How does an antibody grip a surface where acidic side chains sit among oily ones? This site on the 50S ribosomal protein L7ae-like protein from Eubacteriales poses that problem: carboxylates need polar partners when they leave water, while nonpolar groups need a close fit.

Target sequence: MTDELVSLIKSSDKVVGTKQVIKAIMDGTLRCVIVSDDADGYMVDKVEKAAKSANVKVYHTASMVELGKVCGIEVAALTAGIKK

Starting antibody Fv: VH: DVQLQESGPSLVKPSQTLSLTCSVTGDSITRNQWSWIRKFPGNRLEYMGYVDVDGDIYYNPSLKSRISITRDTSKNQYYLDLNSVTTEDTATYYCANRQGEYWGQGTLVTVSA VL: DIVLTQSPATLSVTPGNSVSLSCRASQSISRYLHWYQQKSHESPRLLIKYKNKLASGIPSRFSGSGSGTDFTLSINSVETEDFGMYFCQQNYSQNATFGGGTKLEIK

Predicted starting complex, target first:
Amino acid sequence: MTDELVSLIKSSDKVVGTKQVIKAIMDGTLRCVIVSDDADGYMVDKVEKAAKSANVKVYHTASMVELGKVCGIEVAALTAGIKK
Amino acid sequence: DVQLQESGPSLVKPSQTLSLTCSVTGDSITRNQWSWIRKFPGNRLEYMGYVDVDGDIYYNPSLKSRISITRDTSKNQYYLDLNSVTTEDTATYYCANRQGEYWGQGTLVTVSA
Amino acid sequence: DIVLTQSPATLSVTPGNSVSLSCRASQSISRYLHWYQQKSHESPRLLIKYKNKLASGIPSRFSGSGSGTDFTLSINSVETEDFGMYFCQQNYSQNATFGGGTKLEIK
């Protein structure tokens, strides 16, 4: 994960969790989404499909544990959305 | 280091409930997805289900009517209950994280009258 | 359910030779195919994750390759410690599944 992306995540309002991220994509409230590569394929595909349909940029990171830490939460994060 | 340990009875009678505990040390149970997997005689593996990081549960559809997976974050443990067992449920039961990085040693459970 | 078909069921090899094990998925699973080794009386050991990524602590003689439905585990110069069962597993679907396994045995 690039230093720029880490900085963006830490400095922004976030939505975490598959259901919440997909809802926020559909609501048009996100500037981008991040997915963890160690999440299940069905979840990654679902987020990517929704984001593509809504023209939302998708970033990938290697670890759900790392994404959770960068988001400042005590649980792993399979996906996160950055609010506009 | 993350370590997993299965515990529970090694012999269960038909029609009873098989109950197992997985104790997790070395990390918080909320930082991973945690699975139950079993290996039948004849080296066939079956993924039984998992608990997600937020506590949501998924069950293998073939077991959904009989299986329950729960967790206790205060004890750092998660559990398997398999109801109405038959001799076909005789297997070695493993706990593991969903990514397959950490496995317990496995516990053989025999279902016999 | 996504069915994983492993072949061959049994593979006999002389130590020092190289082998390839096949896993075929009933539908595309992208990169979400993992390989495990299981020796007698041991728990499964993750070898390859996400088609071609070597797991931590695994010797480089193991490698993985493939496409969305056809996957291969390669063992270059088999060592005596490599004999045992090999399983593929997918987590493309929420209902993860295993292949039937390949037994690697000494010739």

All structures and outcomes here come from computation, and none has been measured experimentally. Numbering is sequential along each chain. Binder residues are marked heavy or light, and unmarked residues belong to the target. Each mutant is made from, and compared with, the template, meaning the best design so far.

What is the verdict on heavy T30I/light S93V? Strongly detrimental, the prediction says. In the template, heavy T30 grazes E74, V75 and A76, and light S93 grazes Y42. Both mutations trade a hydroxyl for hydrocarbon, but the mutant cannot be placed reliably on the target, so contacts cannot explain the loss.

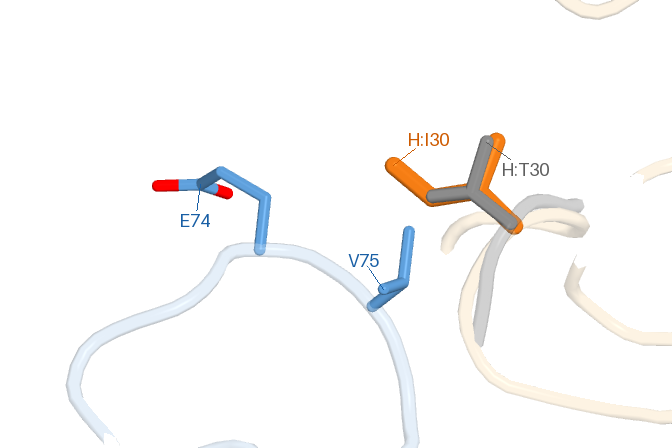
Heavy T30I is shown with target E74 and V75, with the old side chain gray, the new one orange and the target residues blue. Throughout, dashed lines are the polar contacts of just the one model drawn; the discussion ignores those that don't recur across predictions.

Could you tell me whether light Q94E is likely to hurt the interaction? Yes, it is predicted to. Glutamate still rests against Y42 but loses glutamine's hydrogen bond to it. New contacts elsewhere, including a hydrogen bond from heavy Y50 to D40, apparently do not compensate.

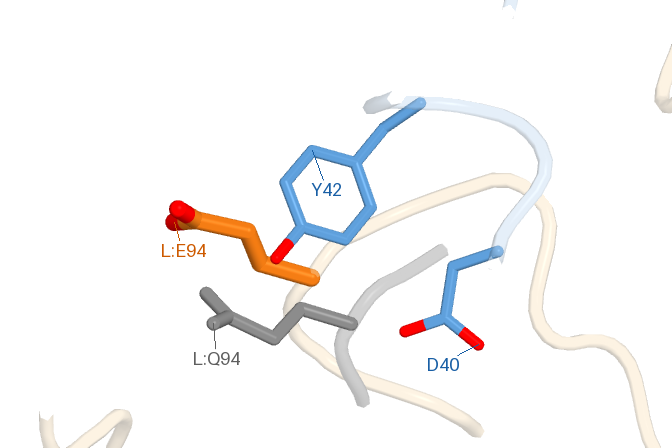
Light Q94E is shown with target D40 and Y42.

I need a binder at least as good as the template, so does light R31S clear that bar? Yes, it roughly matches it in the prediction, though it is not carried forward. Serine gives up arginine's salt bridge to D37, suggesting that this ion pair is dispensable.

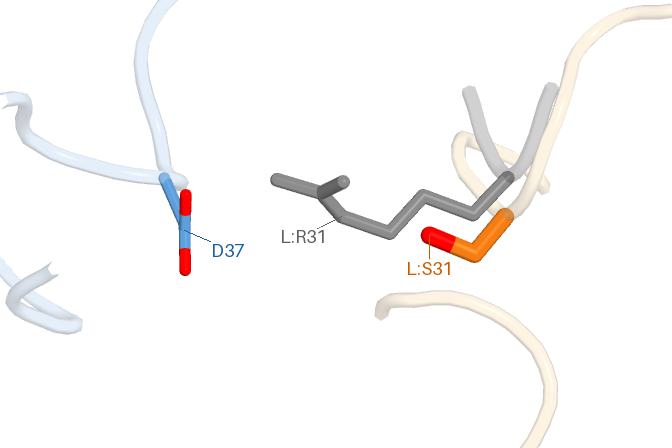
Light R31S is shown with target D37.

How does heavy D52L/D54E alter recognition of the target? Predicted recognition improves greatly, and this becomes the template. Heavy D54 has no lasting contact, whereas glutamate, one methylene longer, lies against G17 and T18 and hydrogen-bonds to the backbone and side chain of T18. Heavy 52 shifts from brushing L78 to brushing Y42, and heavy Y50 gains a hydrogen bond to D40. The extra reach plausibly helps, but the mutations are not tested separately.

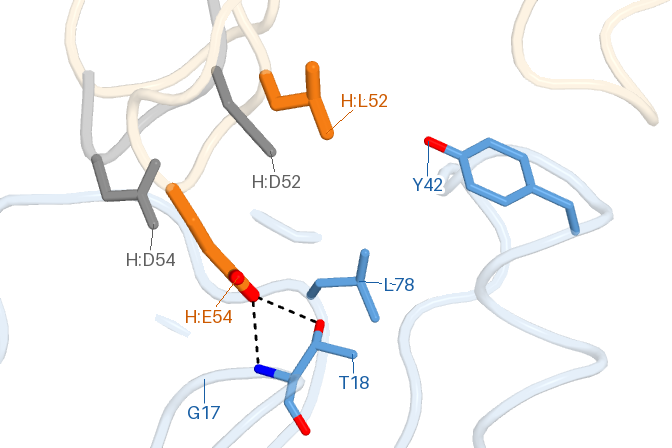
Heavy D52L/D54E is shown with target G17, T18, Y42 and L78.

The verdict on heavy Q33N/light K53Q? Detrimental, as modelled. The shorter amide at heavy 33 skims M64 and L78 instead of D40 and M64, while light 53 makes no persistent contact either way. Heavy Y50 loses its hydrogen bond to D40, which may contribute.

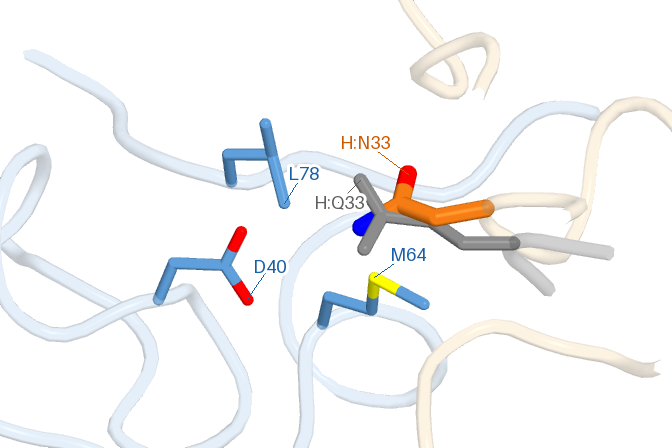
Heavy Q33N is shown with target D40, M64 and L78.

Would you expect light Y32A/Y92E to hurt the interaction? Yes, the predicted damage is large. Alanine loses the packing of light Y32 against G41. Light E92 keeps the backbone hydrogen bond with Y42, but puts a negative charge beside D45, where tyrosine offers packing and a hydrogen bond. Lost fit and repulsion are both plausible causes.

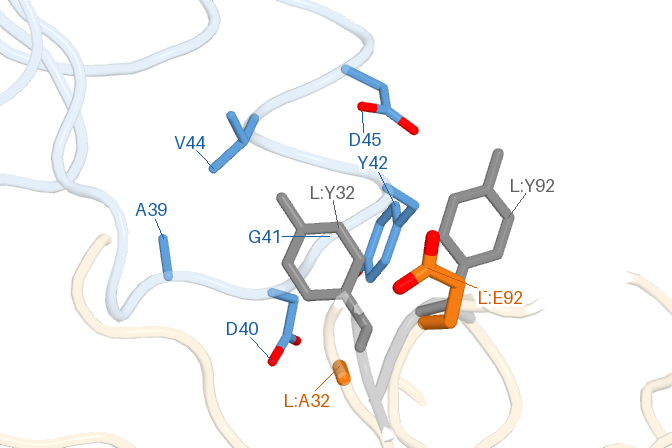
Light Y32A/Y92E is shown with target residues including G41, Y42 and D45.

Does heavy E101D measure up to the template? Yes, it is predicted to be about equal, and the template stays. Neither acid holds a contact with the target, so side-chain length seems to matter little here.

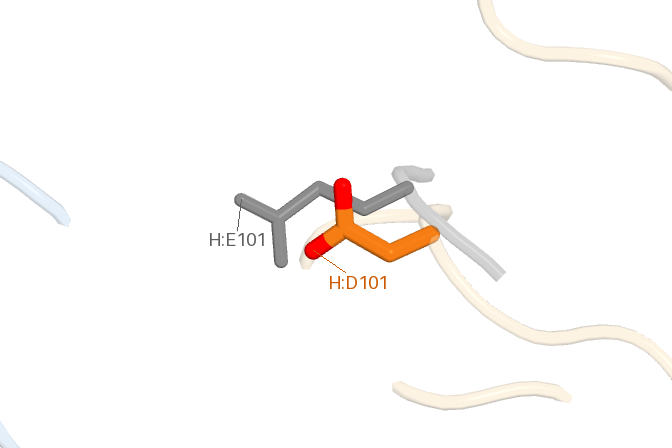
Heavy E101D is shown with no target residue near enough to draw.

What does heavy Q33N/light Q94E do to recognition? Computed recognition worsens. Heavy 33 again exchanges a faint contact with D40 for one with L78, and the bond from heavy Y50 to D40 again disappears. Light 94 leans on Y42 in both forms, but its added negative charge may suit this acidic region poorly.

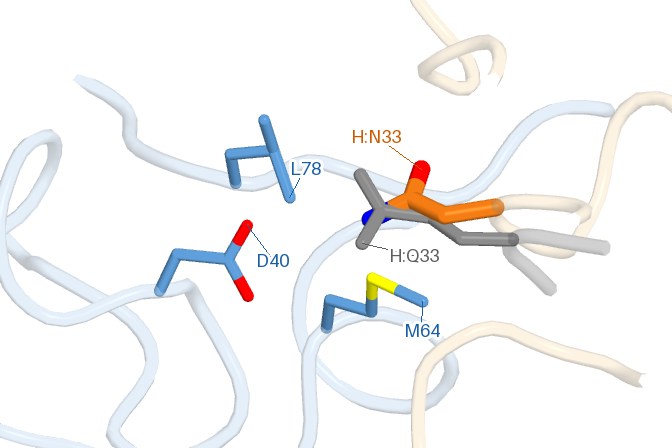
Heavy Q33N is shown with target D40, M64 and L78.

What is the verdict on heavy Q33N/R98H? Beneficial in the prediction, and both mutations join the template. Histidine replaces arginine's salt bridge to D40 with a hydrogen bond, and heavy 33 goes from grazing M64 to packing against it. Heavy L52, V53 and E54 all settle onto L78. Since heavy Q33N also appears in poorer mutants, its value may depend on its partner; perhaps these smaller side chains together allow a closer fit.

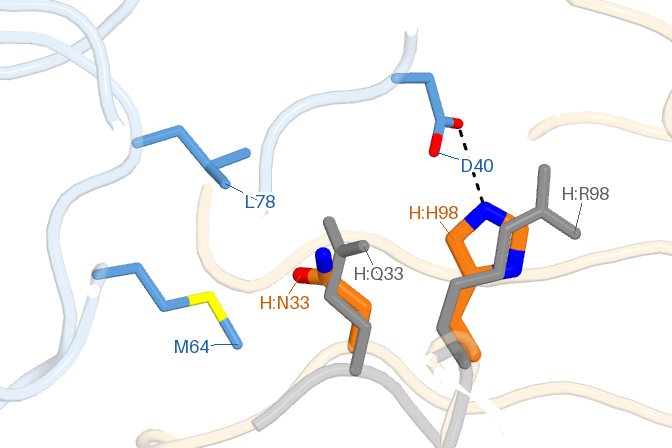
Heavy Q33N/R98H is shown with target D40, M64 and L78.

Could you say whether heavy V53A/light N91D is likely to weaken binding? Yes, it is predicted to do so severely. In the template, heavy V53 covers A76 and L78, while light N91 hydrogen-bonds to D40 and, backbone to backbone, to G41. Alanine offers less surface and aspartate could repel D40, but the mutant yields no trustworthy complex in which to check either idea.

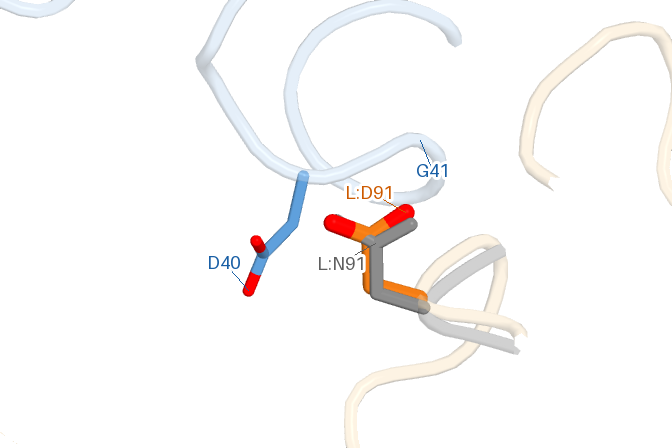
Light N91D is shown with target D40 and G41.

If the template is the bar, does heavy N32V/N33M clear it? No, it is predicted to fall short. Valine loses the faint contact of heavy N32 with M64, and methionine only skims D40 and M64, whereas heavy N33 sits snugly on M64. Heavy L52 also leaves L78. Greasier side chains apparently do not guarantee better packing.

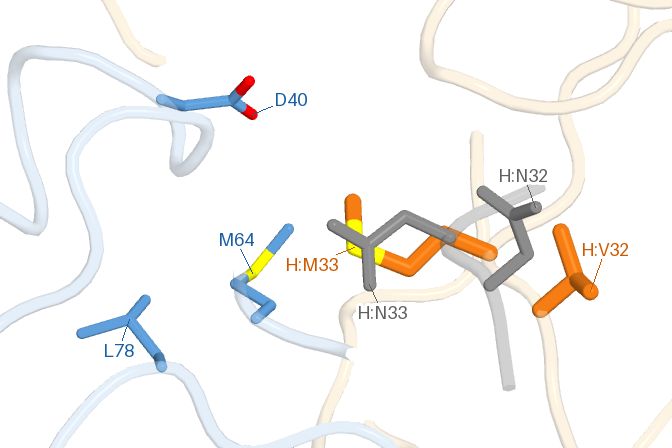
Heavy N32V/N33M is shown with target D40, M64 and L78.

How does heavy E54H change recognition? Modelled recognition becomes much worse. Histidine keeps neither glutamate's hydrogen bonds to T18 nor its packing against G17, T18 and L78, and heavy L52 and V53 also come off L78. This single mutation suggests that a flexible carboxylate, able to accept bonds from backbone and hydroxyl alike, anchors the loop.

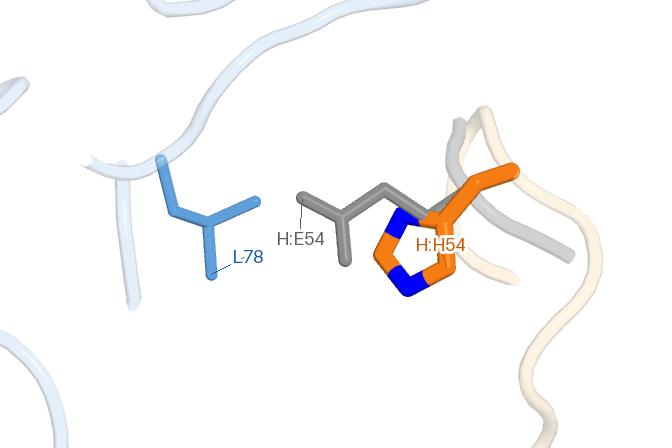
Heavy E54H is shown with target L78, with the old binder overlaid on the new pose.

The verdict on heavy N32E/light Q94D? Strongly detrimental, as computed. Heavy 32 loses its slight touch on M64, while light 94 stays against Y42. Heavy N33 and L52 lose their packing on M64 and L78, respectively. Extra negative charge near an acidic site may be responsible, though neither mutation can be singled out.

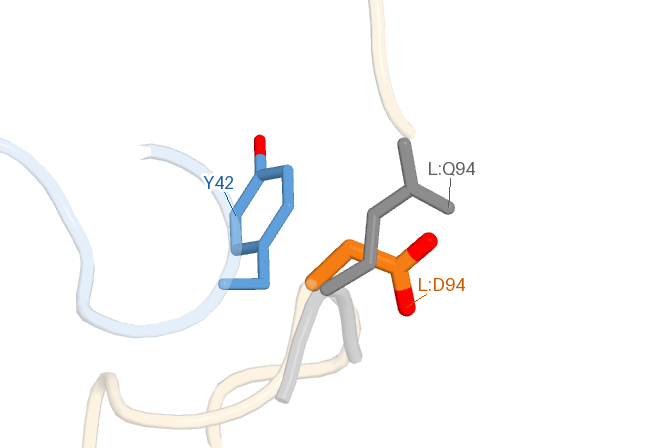
Light Q94D is shown with target Y42.

May I ask whether heavy N33Q/light Y32Q is likely to hurt? Yes, predicted binding suffers greatly. The positions still meet M64 and G41, respectively, so their own contacts do not explain the drop. Elsewhere, heavy T30 parts from V75 and heavy L52 and V53 from L78, hinting at a wider change in fit.

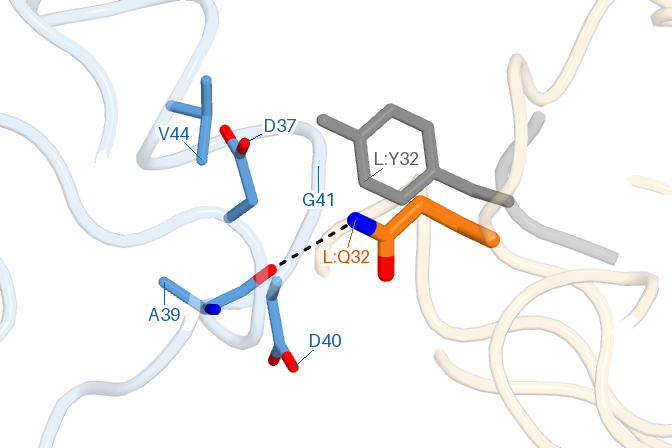
Light Y32Q is shown with target residues including D40 and G41.

Is heavy L52Q at least as good as the template? No, it falls far short in the prediction. Leucine's packing against L78 gives way to a hydrogen bond from glutamine to Y42, while heavy Y50 loses its own bond to Y42. The mutant seems to sacrifice a hydrophobic contact merely to swap polar partners.

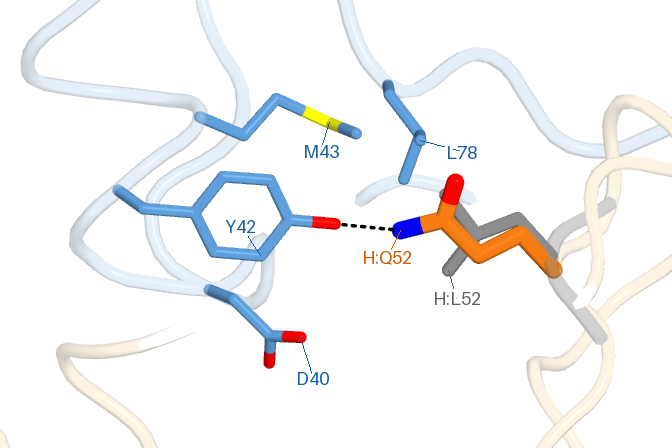
Heavy L52Q is shown with target D40, Y42, M43 and L78.

How does heavy I57T affect recognition? Predicted recognition improves, and the mutation is kept. Neither side chain stays in contact with the target, although heavy R31 now rests on V65. The benefit is presumably indirect, and the contacts leave its cause open.

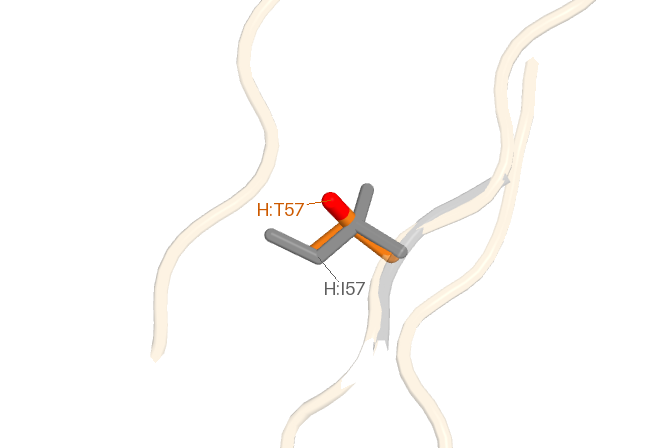
Heavy I57T is shown with no target residue near enough to draw.

The best design overall carries heavy Q33N/D52L/D54E/I57T/R98H and an unchanged light chain. Its interface is modelled with confidence, and it is predicted to be far better than the start.

Final sequence: VH: DVQLQESGPSLVKPSQTLSLTCSVTGDSITRNNWSWIRKFPGNRLEYMGYVLVEGDTYYNPSLKSRISITRDTSKNQYYLDLNSVTTEDTATYYCANHQGEYWGQGTLVTVSA VL: DIVLTQSPATLSVTPGNSVSLSCRASQSISRYLHWYQQKSHESPRLLIKYKNKLASGIPSRFSGSGSGTDFTLSINSVETEDFGMYFCQQNYSQNATFGGGTKLEIK

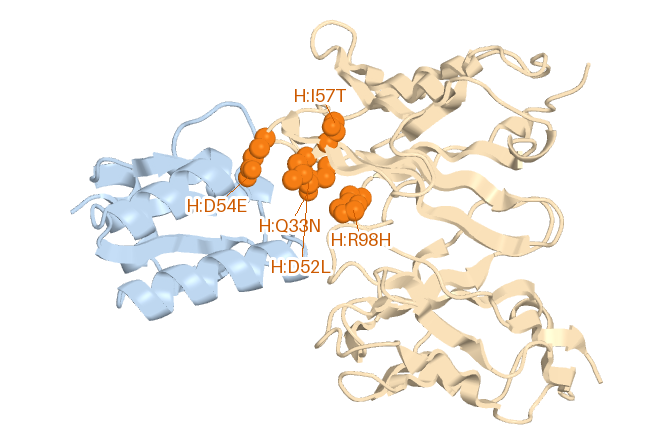
The whole final complex is shown with the target pale blue, the binder pale orange and the side chains that differ from the start as orange spheres.

Around the target's acidic stretch, the predictions favor hydrogen-bonding partners without negative charge: heavy Y50, heavy H98 and light N91 at D40, and light Y92 at D45. They also favor the aromatic rings of light Y32 and Y92 over G41, and neutral light Q94 against Y42. Elsewhere they favor glutamate at heavy 54 to reach T18, nonpolar heavy L52 and V53 against L78, and, alongside heavy H98, small amides at heavy 32 and 33 against M64. Off the interface, threonine is preferred to isoleucine at heavy 57.

The predictions argue against glutamate at light 94, glutamine at heavy 52 and histidine at heavy 54. Less certainly, because the evidence comes from paired mutations, they discourage acids at light 91, light 92 or heavy 32, and removing the ring at light 32.